# Nanobody changes against dihydroorotate dehydrogenase

Target, dihydroorotate dehydrogenase from Candidatus Pelagibacterales: MNFDFVYKICTKSEWSEAKQNNVFKGTALDLKDGYIHFSDKDQVKQTLNKFYINQTNLIILKVDALKLKNLVWEQSTDGNMFPHLYSDLDLDFVVKEYMIDLKDDGKHNLPDEL

Starting nanobody binder, numbered sequentially along its chain: EVQLVESGGGLVQAGGSLRLSCAASGFTSNEYLAYWYRQAPGKEREWVAAISDTGRTGYADSVKGRFTISRDNSKNTVYLQMNSLKPEDTAVYYCNVVVKSSSGRIYSYWGQGTQVTVSS

Folding the sequences together gives this model.
């Protein structure tokens, strides 16, 4: 099951706002780029280290990829393909939440199984 | 070299059926995600259906109940069975396959498309 789920990194406050509004419209970067940035399971650590170093109050959302309309795998600057969602995220498709903590080296503790 | 070749398109009357095929070559893994997309003239490319390596499927609301995505791993081929076709289904249909290499790098491949035209 390499592709059944995709993962969204955001702040706890962004997620709290999404729950209050009953829709996740994306982070500030997502809104600027015009799509919601997701990661494959094996890309989550890379994304945290590249874009979220030293940041606290983060959450990872596990999302059922087979329910996402307009999910497109597109090339990033390193040539690797990342899942991009060209719509809002329906909260019903979020299957799990992972609260993650900052380590002493500025990186994050990931759960044993995503 | 990975190649995807779509086939099975054509002209059909409304209410008719077509089966599209997407034959993949150049990789041997069954661990891939496959999609069908379509693009009508003057419109953006639209997601139609997806199938995972475990056989889980997803469909756009506009085709749910009429279209069925499937795969035959022995032939390395993905299918789209299209029933009860409507003029608004007229588009070029594209196969997209997403694979993960042993190094964890993700690749996305697209076919060149097959035309489906539904006359009223």

All structures and binding effects here are computed predictions, and none has been tested by experiment.

## G58M

The binder's G58, in CDR2, only grazes the target's L66. Is G58M expected to bind at least as well as its parent, the best design so far?

No, it is predicted to fall short, so the starting design stays. Methionine rests against L66 and K67 in a target helix, but added contact is evidently not enough. Confining a long, flexible side chain may cost more than it returns.

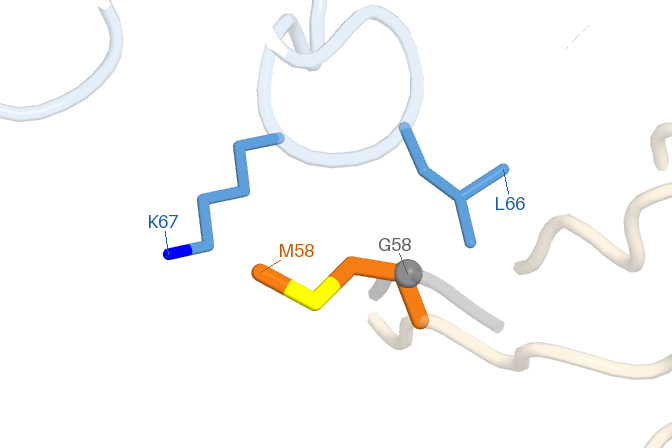
G58M is shown beside the target's L66 and K67, with the old side chain gray, the new one orange and target residues blue. In every panel, a dashed line is a polar contact in that particular model; the text follows the consensus of the predictions, so the two can differ.

## D53W

The binder's D53, in CDR2, sits near a like charge, the target's D4. How does D53W affect binding?

Negatively, the prediction says, and the change is dropped. Tryptophan lies against the target's M1 and N2 and hydrogen-bonds to the M1 backbone. Removing the repulsion ought to help, so the large ring may be a poor fit beside this chain end.

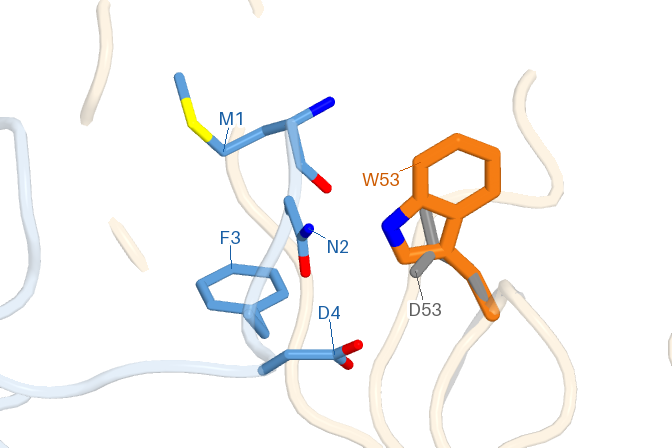
D53W is shown with the target's M1, N2, F3 and D4.

## D53W+R56Y

Along with D53, this step replaces the binder's R56, which forms salt bridges from CDR2 to the target's D4 and D64 and touches L66. Does D53W+R56Y lose or gain affinity?

It loses a great deal of predicted affinity and is discarded. No reliable binding arrangement emerges. Since D53W alone does less harm, the further loss plausibly comes from tyrosine's inability to form those salt bridges.

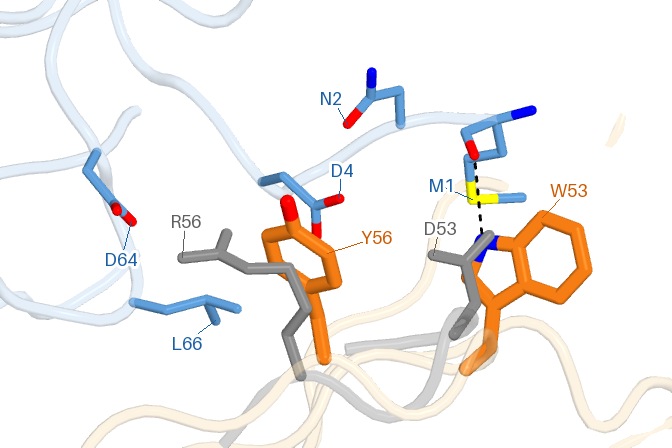
D53W+R56Y is shown with the target's M1, N2, D4, D64 and L66.

## V98F

The binder's V98, in CDR3, nestles against the target's aromatic F3 and W73. What does V98F do to affinity?

It reduces the computed affinity, so valine stays. Phenylalanine touches the same two rings, but the binder's Y37 loses its hydrogen bond to the target's L71 backbone, and the binder's R56 loses its bridge to D4. The extra bulk probably nudges the partners out of register.

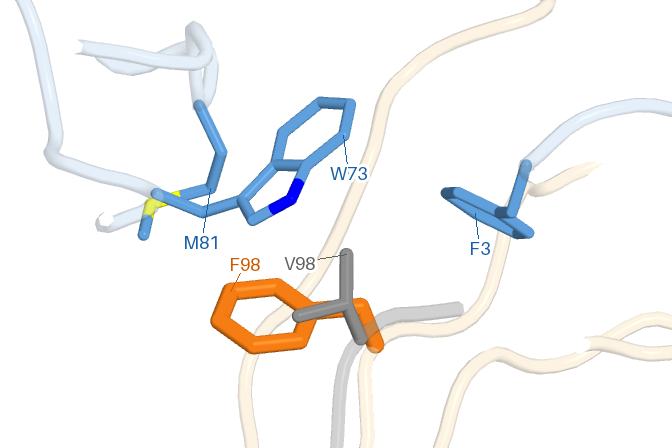
V98F is shown with the target's F3, W73 and M81.

## Y35S

The binder's Y35, assigned here to CDR1, lies against the target's W73 and hydrogen-bonds to it. Does Y35S help or hurt?

Neither, by prediction, and the parent is kept. Serine makes no lasting contact with the target, and the binder's K100 slips off the target's F3. The contacts do not explain why these losses cost so little.

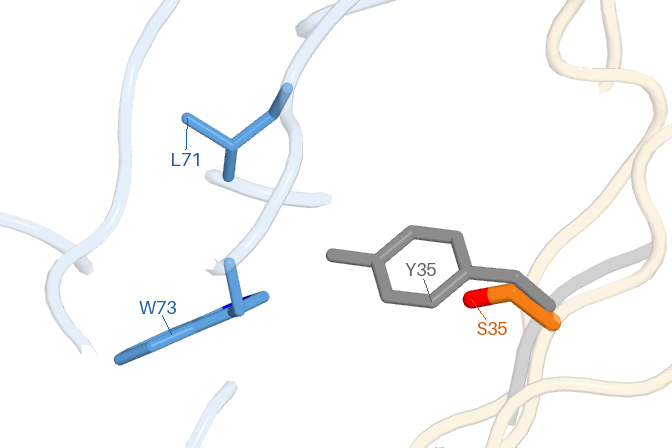
Y35S is shown with the target's L71 and W73.

## G58N+S108A

The binder's G58 skims the target's L66, while its S108, in CDR3, touches the target's M81. Does G58N+S108A measure up to the parent?

Yes, it is predicted to surpass it, and becomes the new parent. N58 hydrogen-bonds to the L66 backbone, and A108 keeps the M81 contact. The binder's S52 now reaches L66, while its L33 leaves the target's W73. The new hydrogen bond, which methionine's side chain cannot donate, is an attractive explanation, but this step alone cannot divide the credit.

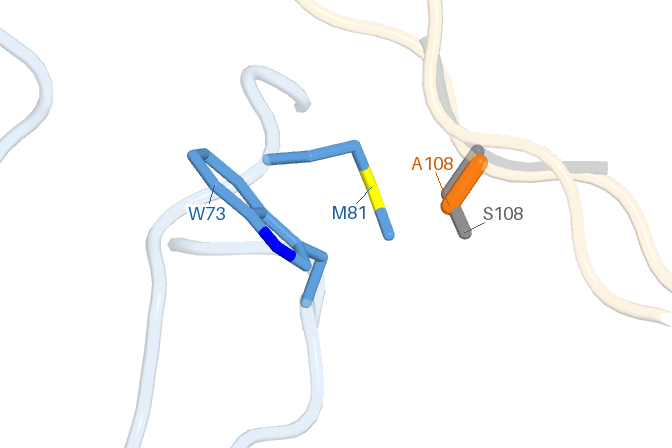
S108A is shown with the target's W73 and M81.

## S52T+V98R

The binder's S52, in CDR2, leans on the target's L66, and its V98 on F3 and W73. How would you describe the effect of S52T+V98R?

Strongly negative, most likely, and neither change is kept. The model cannot place this variant with confidence. A long, charged arginine may disrupt a hydrophobic spot that suits compact valine, although threonine could share the blame.

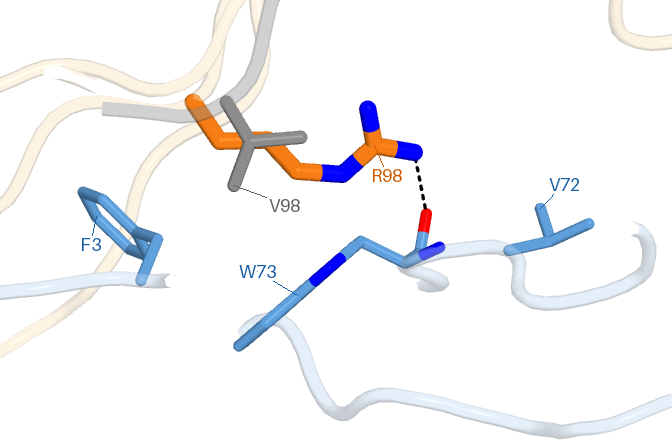
V98R is shown with the target's F3, V72 and W73.

## K100I+A108Y

In CDR3, the binder's K100 touches the target's M1 and F3 and forms salt bridges with D40 and D42, while its A108 meets M81. Is affinity lost or gained with K100I+A108Y?

Much is lost in the prediction, so the parent stands. The variant has no dependable modeled position. Isoleucine cannot pair with the two aspartates, and tyrosine may crowd M81. Either or both could be responsible.

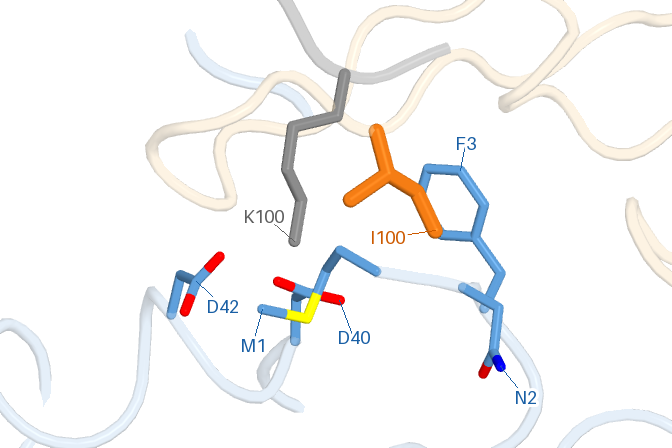
K100I is shown with the target's M1, N2, F3, D40 and D42, with the variant overlaid on the parent's pose.

## I106T

The binder's I106, in CDR3, contacts the target's F3, D40, W73 and M81, and its backbone hydrogen-bonds to N80 and M81. What happens to affinity with I106T?

Predicted affinity hardly moves, and isoleucine is retained. Threonine, also branched, keeps the backbone bonds and the contacts with F3, W73 and M81, and hydrogen-bonds to D40. Elsewhere, the binder's L33 and K100 pick up the target's W73 and N2, respectively, while its R56 loses the bridge to D4. These gains and losses may cancel.

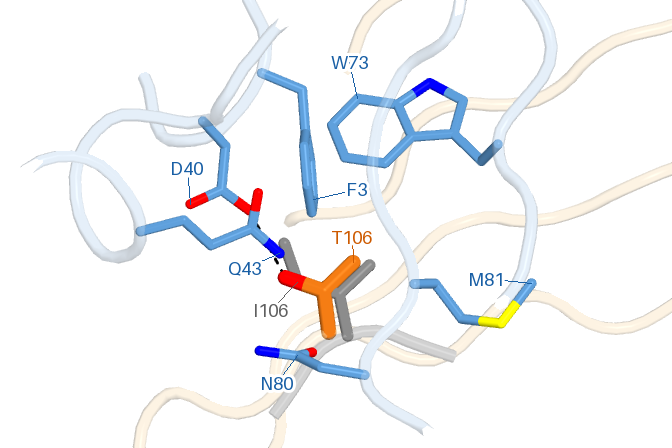
I106T is shown with the target's F3, D40, Q43, W73, N80 and M81.

## L33I

The binder's L33, in CDR1, sits against the target's F3. Is L33I a help or a hindrance?

A help, according to the prediction, and this variant becomes the parent. Isoleucine touches the same ring, and the binder's D53 gains contact with the target's M1. Branching nearer the backbone may improve the hydrophobic fit or steady the loop, though the contacts change too little to say.

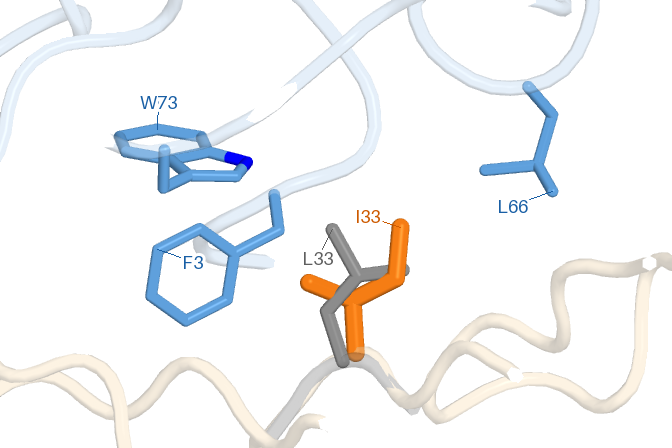
L33I is shown with the target's F3, L66 and W73.

## S52N

The binder's S52 still rests on the target's L66. Is S52N at least as good as the parent?

Yes, it is predicted to match it, but without a gain it is not adopted. Asparagine keeps L66 and hydrogen-bonds to the target's D4. The binder's K100 gains contact and a hydrogen bond with the target's N2, while its D53 leaves M1. The new bonds may merely replace ones these polar groups would make with water.

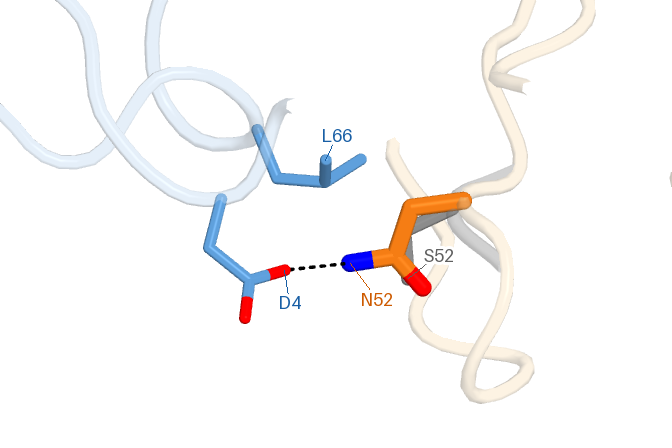
S52N is shown with the target's D4 and L66.

## D53S

The binder's D53 now touches the target's M1 and remains near the negative D4. What impact does D53S have on binding?

A positive one, most likely, and it is carried into the new parent. Serine only brushes M1 and N2. The binder's W47 trades a hydrogen bond to the target's K69 backbone for contact with N70, and its K100 reaches N2. Serine probably relieves the repulsion without the bulk that tryptophan brings.

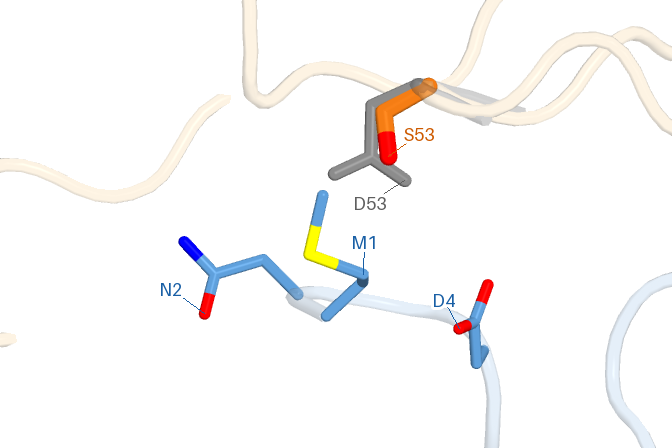
D53S is shown with the target's M1, N2 and D4.

## Y35N

The binder's Y35 retains its ring contact and hydrogen bond with the target's W73. Does affinity fall or rise with Y35N?

It falls sharply in the model, so tyrosine stays. Asparagine finds no steady partner on the target, and the binder's K100 loses the target's N2. Yet serine also gives up W73, with little effect in an earlier parent, so that loss alone cannot explain the drop. The different parent or asparagine's own shape may matter.

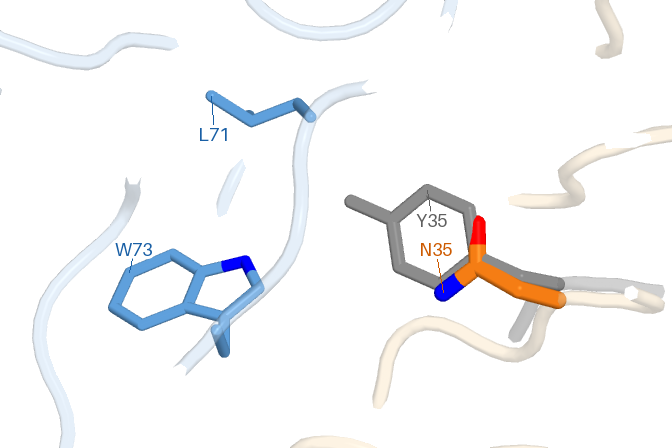
Y35N is shown with the target's L71 and W73.

## T54S+V98I

The binder's T54, in CDR2, touches the target's M1, and its V98 touches F3 and W73. What does T54S+V98I do to affinity?

It leaves the computed affinity about where it is, and the pair is set aside. S54 makes only faint contact with M1, while I98 keeps both rings. The binder's E31 and K100 gain contacts with the target's N2 and D42, respectively. Isoleucine seems close enough to valine to fit, though the two changes could offset each other.

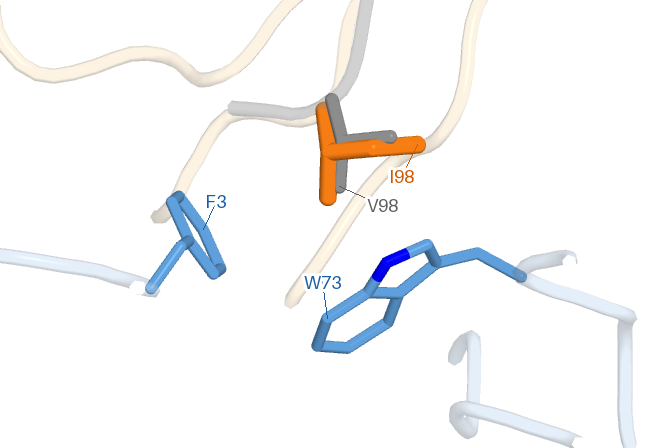
V98I is shown with the target's F3 and W73.

## A108S

The binder's A108 lies against the target's M81. Does A108S, which restores the starting residue, help or hurt?

Neither, the prediction suggests, so alanine remains. Serine makes the same contact, and either small side chain appears to serve. This points to G58N as the likely source of the earlier gain from G58N+S108A.

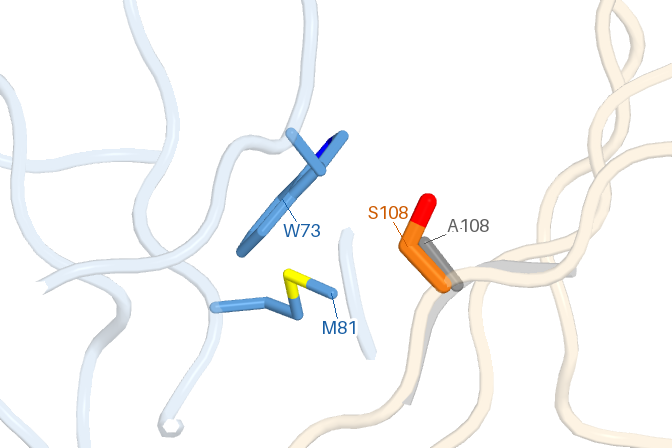
A108S is shown with the target's W73 and M81.

## R56K

In the current parent, the binder's R56 forms a salt bridge with the target's D64 and lies along L66. Can R56K equal the parent?

No, its predicted binding is weaker, and arginine is kept. Lysine loses the bridge and scarcely reaches L66. Positive charge alone appears insufficient here: arginine's reach and flat, forked tip probably let it engage both residues at once.

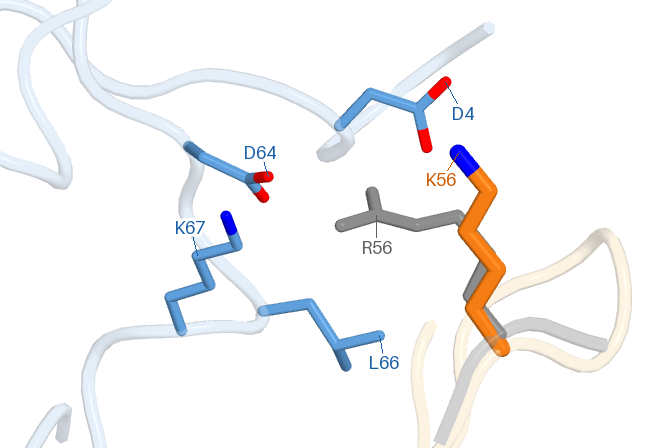
R56K is shown with the target's D4, D64, L66 and K67.

## Y32N+N58K

The binder's Y32, in CDR1, is only lightly in touch with the target's F3, while its N58 contacts L66 and hydrogen-bonds to that residue's backbone. How does Y32N+N58K affect binding?

Very unfavorably, most likely, and the parent is unchanged. No trustworthy complex is predicted. Lysine may forfeit the hydrogen bond while bringing positive charge near the target's K67 and K69, but losing Y32 could also unsettle CDR1.

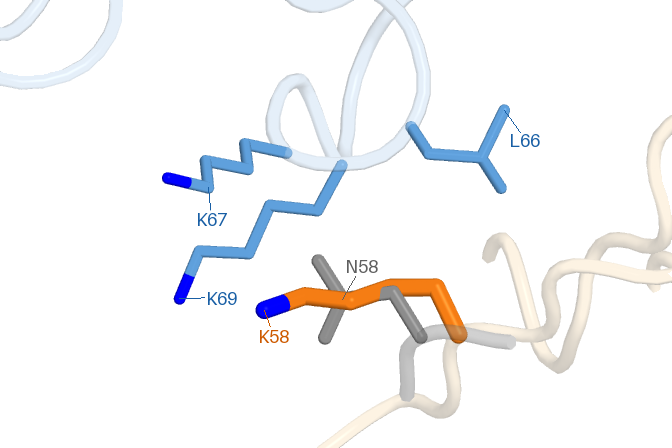
N58K is shown with the target's L66, K67 and K69.

## The resulting design

Which design is best overall?

It is L33I+D53S+G58N+S108A, which has a confidently modeled interface and is predicted to bind far better than the starting nanobody.

Its sequence: EVQLVESGGGLVQAGGSLRLSCAASGFTSNEYIAYWYRQAPGKEREWVAAISSTGRTNYADSVKGRFTISRDNSKNTVYLQMNSLKPEDTAVYYCNVVVKSSSGRIYAYWGQGTQVTVSS

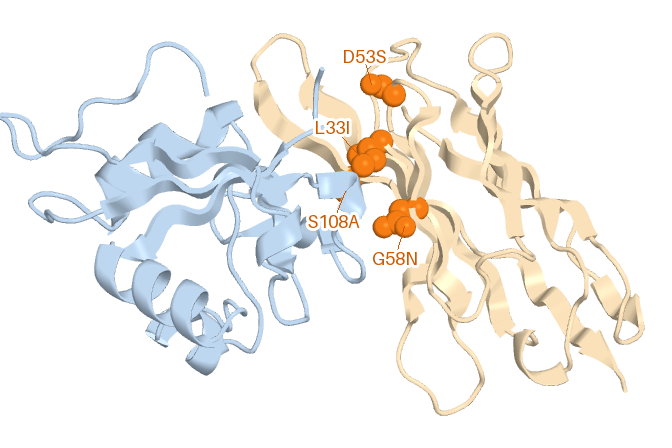
The whole final complex is shown with the target pale blue, the binder pale orange and the side chains that differ from the start as orange spheres.

## What does this target want from a binder?

Around the target's F3, W73 and M81, the predictions favor modest hydrophobic side chains: isoleucine at binder position 33, valine or perhaps isoleucine at 98, and isoleucine at 106, where threonine also serves. Alanine and serine both suit 108. Tyrosine is the safest choice at 35, given the mixed results of replacing it.

For the target's acidic residues, they favor the binder's R56 opposite D64, a small neutral residue at 53 near D4, and keeping K100 opposite D40 and D42, although that lysine is never changed alone. Asparagine at binder position 58 supplies a hydrogen bond to the target's L66 backbone. The binder's Y37, W47, D61 and R105 also hold the modeled interface, but no step tests them.

The predictions argue against large rings at binder positions 53 and 98, methionine at 58, asparagine at 35 and lysine at 56. Less certainly, since the evidence comes from paired changes, they disfavor positive charge at 58 or 98 and bulk at 108. Overall, they favor close fit and well-placed charge over simply adding contact.